# Reshaping a nanobody, swap by swap

The target was the propanediol dehydratase reactivation factor small subunit.

Target sequence: MSLTEMTRPAILLLADTAAKQSGWRQLLLGMEEEGIPFVINDMDQQAMPLADRAHLAASVSPLSVGIAVGTEDIAVHDPHLPAHQPLFVLTRYPSRPAEEIRRLGCNAARLVKGLPFK

Starting nanobody, numbered sequentially rather than by an antibody scheme: QVQLVESGGGLVQAGDSLRVSCAGSGFFDDILAMGWFRQAPGKEREFVASIFLEERIKYADSVRGRFTISRDNAESMMYLQMNSLKPEDTAVYYCAASRGVYSGFKEPSDYEYWGQGTQVTVSS

Predicted structure:
Amino acid sequence: MSLTEMTRPAILLLADTAAKQSGWRQLLLGMEEEGIPFVINDMDQQAMPLADRAHLAASVSPLSVGIAVGTEDIAVHDPHLPAHQPLFVLTRYPSRPAEEIRRLGCNAARLVKGLPFK
Amino acid sequence: QVQLVESGGGLVQAGDSLRVSCAGSGFFDDILAMGWFRQAPGKEREFVASIFLEERIKYADSVRGRFTISRDNAESMMYLQMNSLKPEDTAVYYCAASRGVYSGFKEPSDYEYWGQGTQVTVSS
Repeated sequence: MSLTEMTRPAILLLADTAAKQSGWRQLLLGMEEEGIPFVINDMDQQAMPLADRAHLAASVSPLSVGIAVGTEDIAVHDPHLPAHQPLFVLTRYPSRPAEEIRRLGCNAARLVKGLPFK
Repeated sequence: QVQLVESGGGLVQAGDSLRVSCAGSGFFDDILAMGWFRQAPGKEREFVASIFLEERIKYADSVRGRFTISRDNAESMMYLQMNSLKPEDTAVYYCAASRGVYSGFKEPSDYEYWGQGTQVTVSS
């Protein structure tokens, strides 16, 4: 998705194309439950560490929340934090209960809303 | 590009059942949400049903309990099973799809791709 396509407020997710068949899409259900818009971009940023990808997504997002989905980990970021220090990281998400992944999505949306985390 | 083609519309009697189908092509596996809308003459296009990630299904109050949305990703199809049809269900039915999520899936602006529509007419 180009920057022009990001004129609508939304959380930006940068998802590794190799992760398409993992359980990370439970994250999306969490954000939908909280009612915050999101857009997924399949741009290949393999040379960039996961945390830096999440930071880039947060910096581009009009809602100032970015998410990077790798093959093993998910990072949620805020443009005001140092790039290597994401706000949340869920390690080894393919082996975690779906509820943990969904809750991370809820909490990303709650960052936007300023609500207490779940 | 995603292309959507509806089929299965027709003329039926009140109380009948009818199934309309939506065939998808292109990058269909990237579609996160699909929905059905309908438009009667002189009215605005209105929400009927949506399905998000095969798990979250929503219906308009006027059709809940009578209509069932489903999606078959292996065949790149979406269906709307319409039971107990009423004359007020008469409309052109449109399928819609989106790779992004911008609100609750109940507004036309939530969807990026649209079919051409299929006419459903329910006589009394």

Every structure and outcome here was computed, and nothing said about binding was measured.

## 1. Position 104

We began in CDR3 with G to F at position 104, which ranked about level with the start. Glycine had no steady partner. Phenylalanine leaned on target G35, while binder L53 lost touch with target R25. A new contact brought no net gain, and the starting design remained the incumbent.

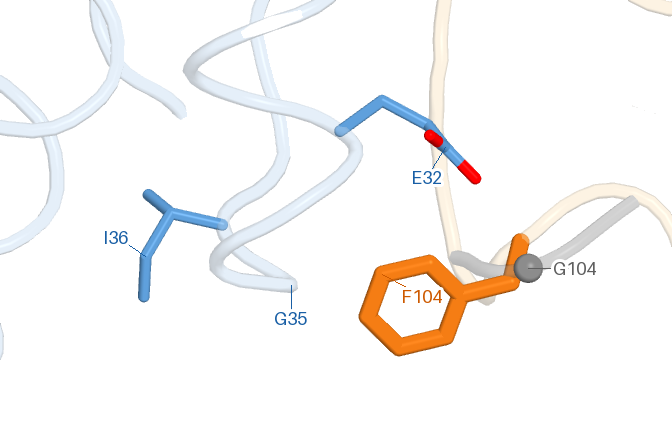
G to F at position 104, with the old residue gray, the new one orange, and target E32, G35 and I36 blue. Each close-up shows one of several predicted models, with close polar atoms joined by dashes; the text counts only contacts that most of the models share.

## 2. Position 100

Next came G to N at position 100, and the calculation strongly favored it. Glycine had only grazed target F38. Asparagine rested against target V39 and hydrogen-bonded to the backbone of I40. Those residues lay in a strand, whose backbone probably offered the amide a well-placed partner. This mutant became the incumbent.

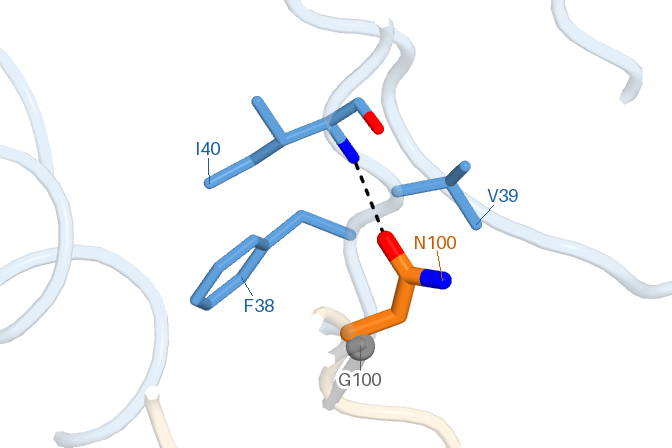
G to N at position 100, beside target F38, V39 and I40.

## 3. Position 102

In the same loop, Y to S at position 102 scored below the incumbent. Tyrosine had lain against target R8, whereas serine hydrogen-bonded to it. Apparently that bond could not replace a broad aromatic surface.

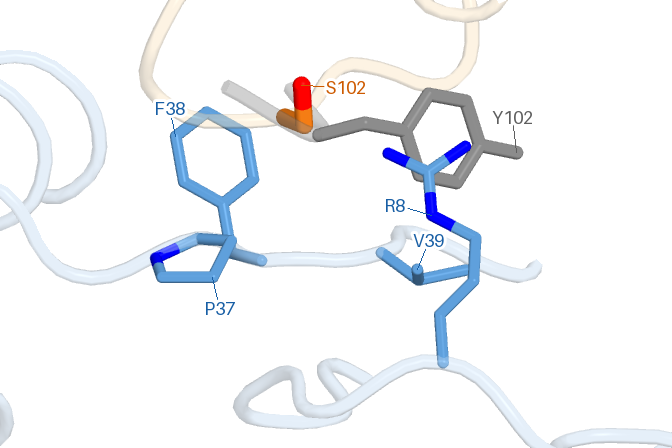
Y to S at position 102, near target R8, P37, F38 and V39.

## 4. Position 56

What about CDR2? R to S at position 56 came out behind in the prediction. Arginine had formed a salt bridge with target E32 and a hydrogen bond to the backbone of L29. Serine merely brushed E32, so it probably lacked the reach and charge that suited this acidic helix.

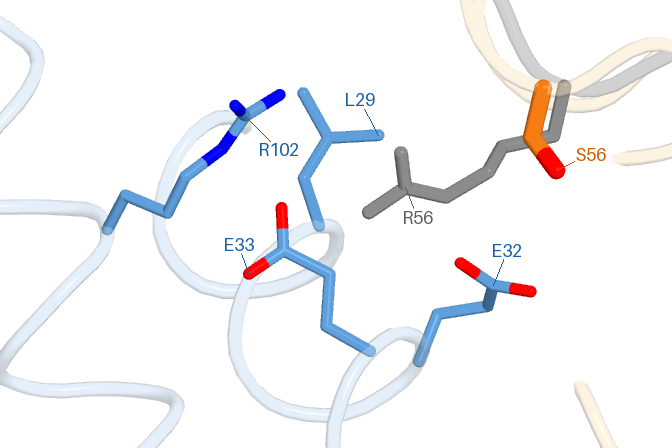
R to S at position 56, with target L29, E32, E33 and R102.

## 5. Position 103

Back in CDR3, S to G at position 103 ranked higher and was carried forward. Neither residue held a steady contact with the target, so the contacts offered no explanation. Glycine may have let the loop bend more comfortably.

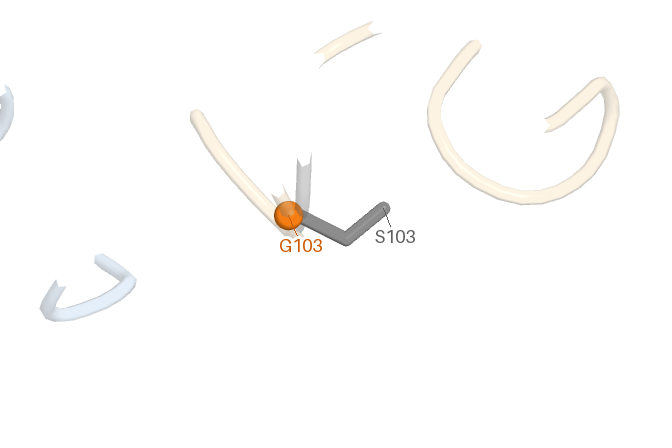
A close view of S to G at position 103.

## 6. Position 101

The swap of V to I at position 101 was predicted to be very damaging. Both residues sat against target F38 and shared a backbone hydrogen bond with it, and binder K58 even gained a salt bridge to target E32. Nothing in those contacts accounted for the drop.

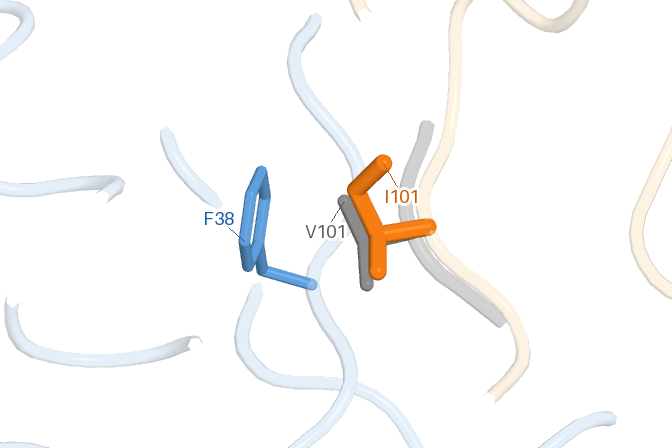
V to I at position 101, next to target F38.

## 7. Position 112

Near the end of CDR3, E to S at position 112 was disfavored by the calculation. Neither side chain engaged the target consistently. Any cause was presumably indirect, perhaps through loop shape or charge.

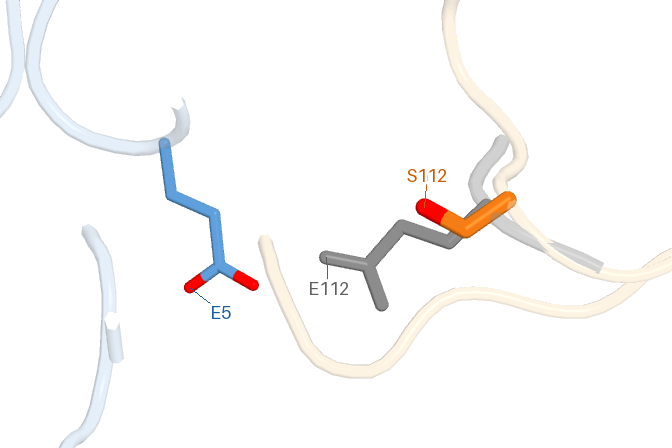
E to S at position 112, with target E5.

## 8. Position 101

With V to M at position 101, the mutant came out ahead in the prediction and became the incumbent. Methionine kept valine's contacts with target F38 and also reached E32 and G35, although binder F105 lost contact with target E32. Recall isoleucine here: extra bulk alone had not helped. A flexible, unbranched chain probably fitted this surface better than either branched one.

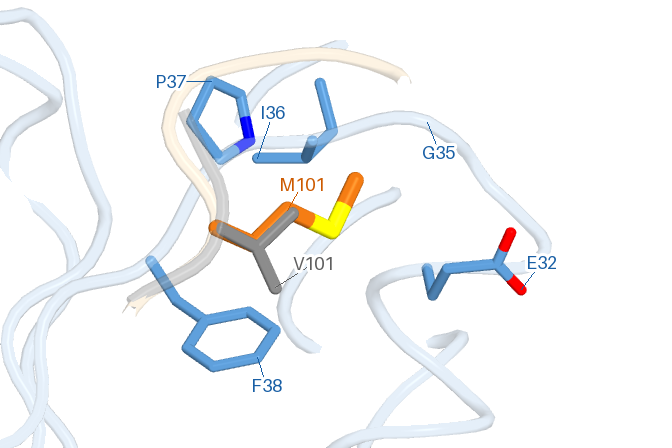
V to M at position 101, among target E32, G35, I36, P37 and F38.

## 9. Position 100

Then N to E at position 100 scored far below the incumbent. Glutamate still touched target V39, but the hydrogen bond to I40 disappeared, as did one from binder S109 to target R8. Unlike an amide, a carboxylate cannot donate a hydrogen bond, which may have been the problem.

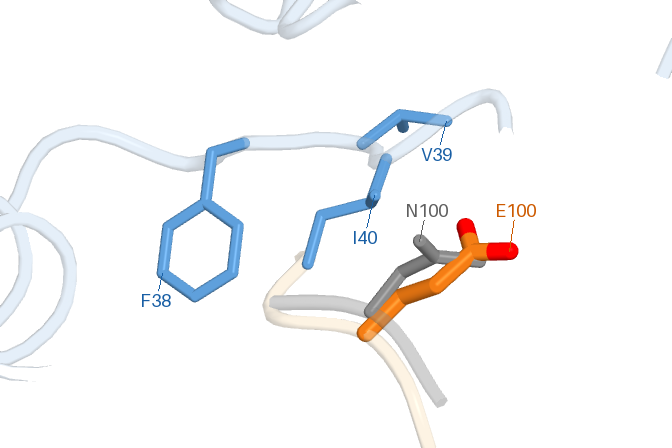
N to E at position 100, facing target F38, V39 and I40.

## 10. Position 107

A charge reversal in CDR3, E to R at position 107, was predicted to be tolerated, with no real change in rank. Neither residue had a steady target partner, which probably explained the indifference. Binder L32 picked up a contact with target R25, but the incumbent stayed.

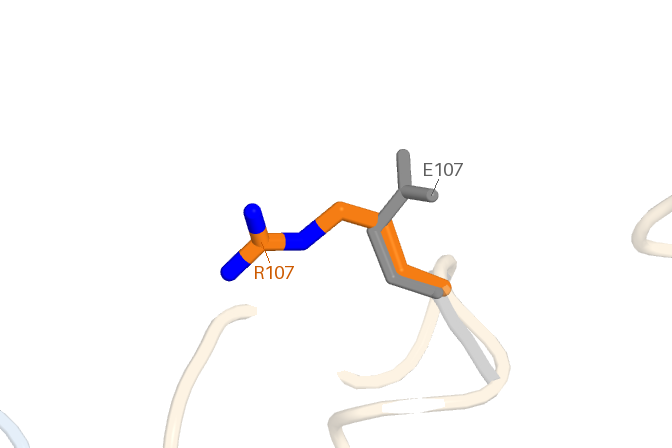
A close view of E to R at position 107.

## 11. Position 100

Our next mutant, N to L at position 100, ranked much lower. Leucine touched target M1 and V39, but its side chain could not hydrogen-bond to I40. Binder M101 also lost target G35, and binder S109 lost target R8. Leucine and glutamate thus pointed to the same inference: asparagine's bond to the strand mattered.

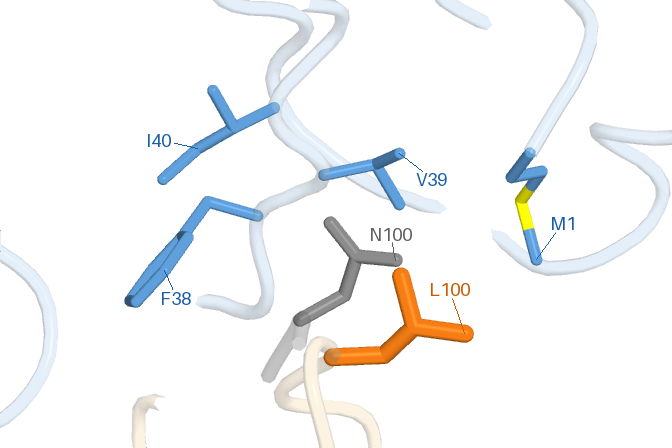
N to L at position 100, with target M1, F38, V39 and I40.

## 12. Position 109

Further along CDR3, S to T at position 109 came out about even and was not kept. Both residues bonded to target R8 through their own backbone, so the added methyl group plausibly had little to change.

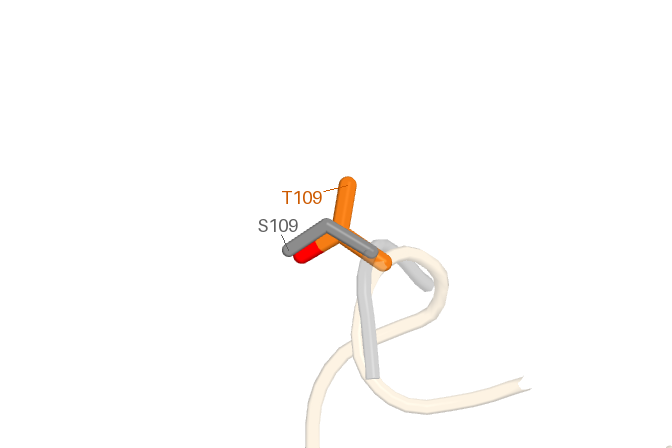
S to T at position 109, seen up close.

## 13. Position 102

For Y to K at position 102, the prediction put the mutant far behind. Tyrosine had covered target R8 and V39. Lysine still met R8, adding a backbone hydrogen bond, but lost V39, and binder S109 lost its bond to target R8. As with serine, the missing ring seemed costly, and a positive charge beside arginine may have added to the cost.

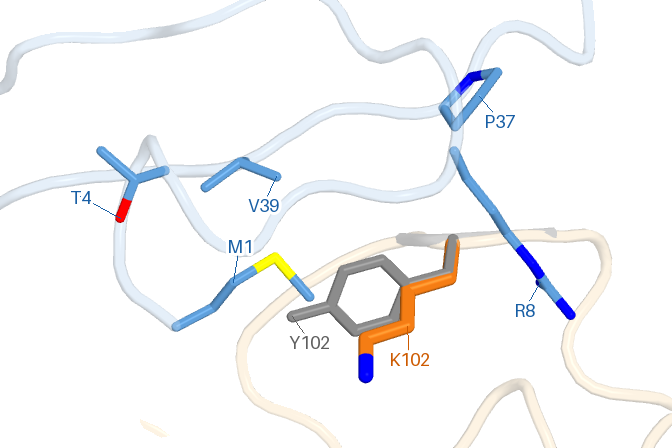
Y to K at position 102, near target M1, T4, R8, P37 and V39.

## 14. Position 29

Over in CDR1, D to F at position 29 was heavily disfavored. Aspartate's backbone had hydrogen-bonded to target R25; phenylalanine only skimmed target Q21, and the binder shifted. Binder F28, D30 and I31 found new contacts, but binder L32 came away from target L28 and F38. Those gains apparently did not repay the disruption.

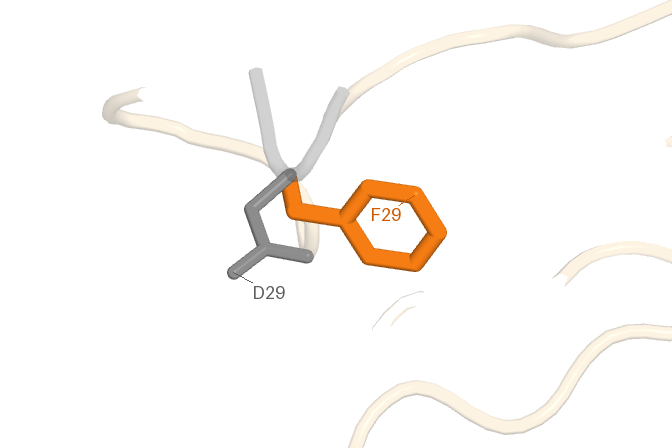
A close view of D to F at position 29.

## 15. Position 52

In CDR2, F to H at position 52 ranked far lower. Phenylalanine had nestled among target L28, L29, E32 and F38, spanning helix and strand. Histidine hydrogen-bonded to E32 but gave up the others. The smaller, more polar ring was probably a poor match for this largely hydrophobic patch.

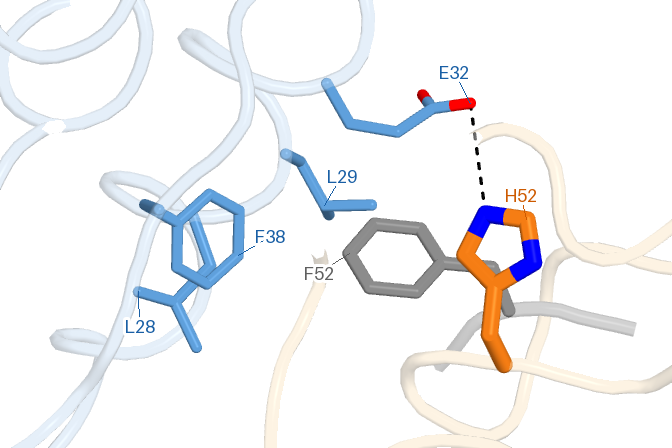
F to H at position 52, among target L28, L29, E32 and F38.

## 16. Position 99

The CDR3 swap of R to W at position 99 scored well below the incumbent, a large fall. Each residue made only glancing contact with target I40, which left the result unexplained.

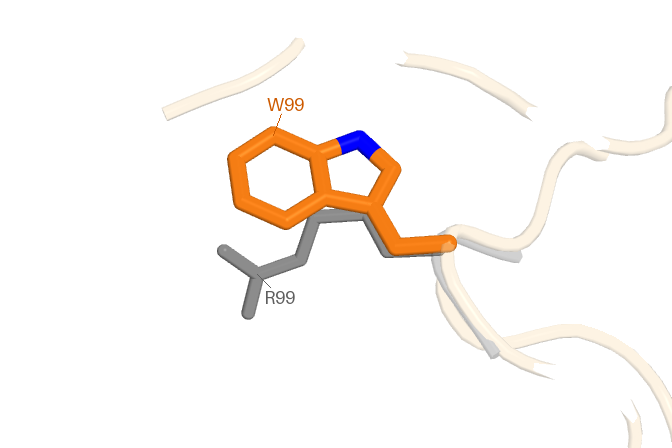
R to W at position 99, seen up close.

## 17. Position 56

In CDR2 again, R to M at position 56 was predicted to be severely damaging. In this incumbent, arginine had formed salt bridges with target E32 and E33. The mutant could not be placed reliably on the target, so we could not read its contacts. Together with serine, it suggested that positive charge mattered here.

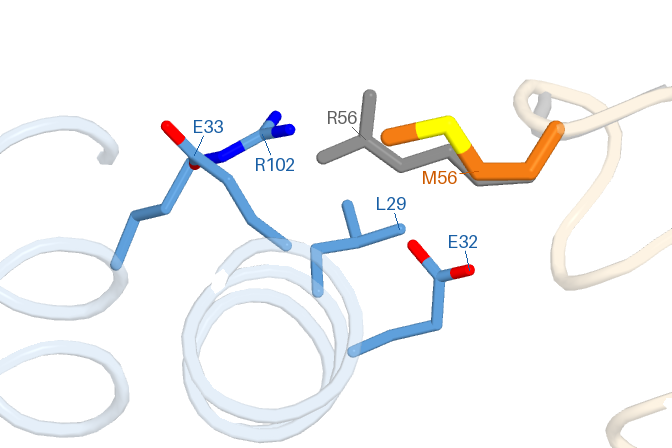
R to M at position 56, with target L29, E32, E33 and R102.

## The resulting design and its lessons

The overall best was mutant 8, carrying G to N at position 100, V to M at position 101 and S to G at position 103. It ranked far above the start, with a confidently predicted interface.

Final sequence: QVQLVESGGGLVQAGDSLRVSCAGSGFFDDILAMGWFRQAPGKEREFVASIFLEERIKYADSVRGRFTISRDNAESMMYLQMNSLKPEDTAVYYCAASRNMYGGFKEPSDYEYWGQGTQVTVSS

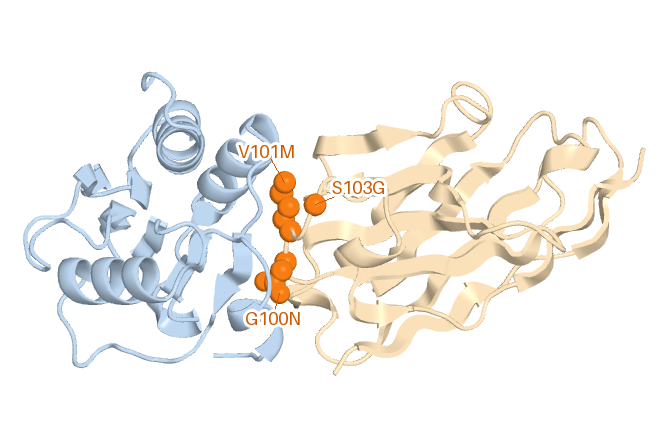
The whole final complex, with the target pale blue, the binder pale orange and the changed side chains as orange spheres.

So what did this target want? Along its F38 to I40 strand, the predictions favored a hydrogen-bonding amide at binder position 100, a flexible hydrophobic chain at 101 and an aromatic ring at 102, followed by glycine at 103. Against its helix, they favored a nonpolar ring at binder position 52 and arginine at 56, facing target E32 and E33. Binder L32 and L53 added hydrophobic contacts in the model but were never varied.

The predictions argued against glutamate or leucine at binder position 100, isoleucine at 101, losing the ring at 102, histidine at 52 and removing the charge at 56. They also favored keeping binder D29, R99 and E112 over the replacements tried, although those side chains showed little contact. The swaps at 104, 107 and 109 were tolerated without benefit. Wherever a new hydrogen bond came at the expense of aromatic packing, the calculation preferred the packing.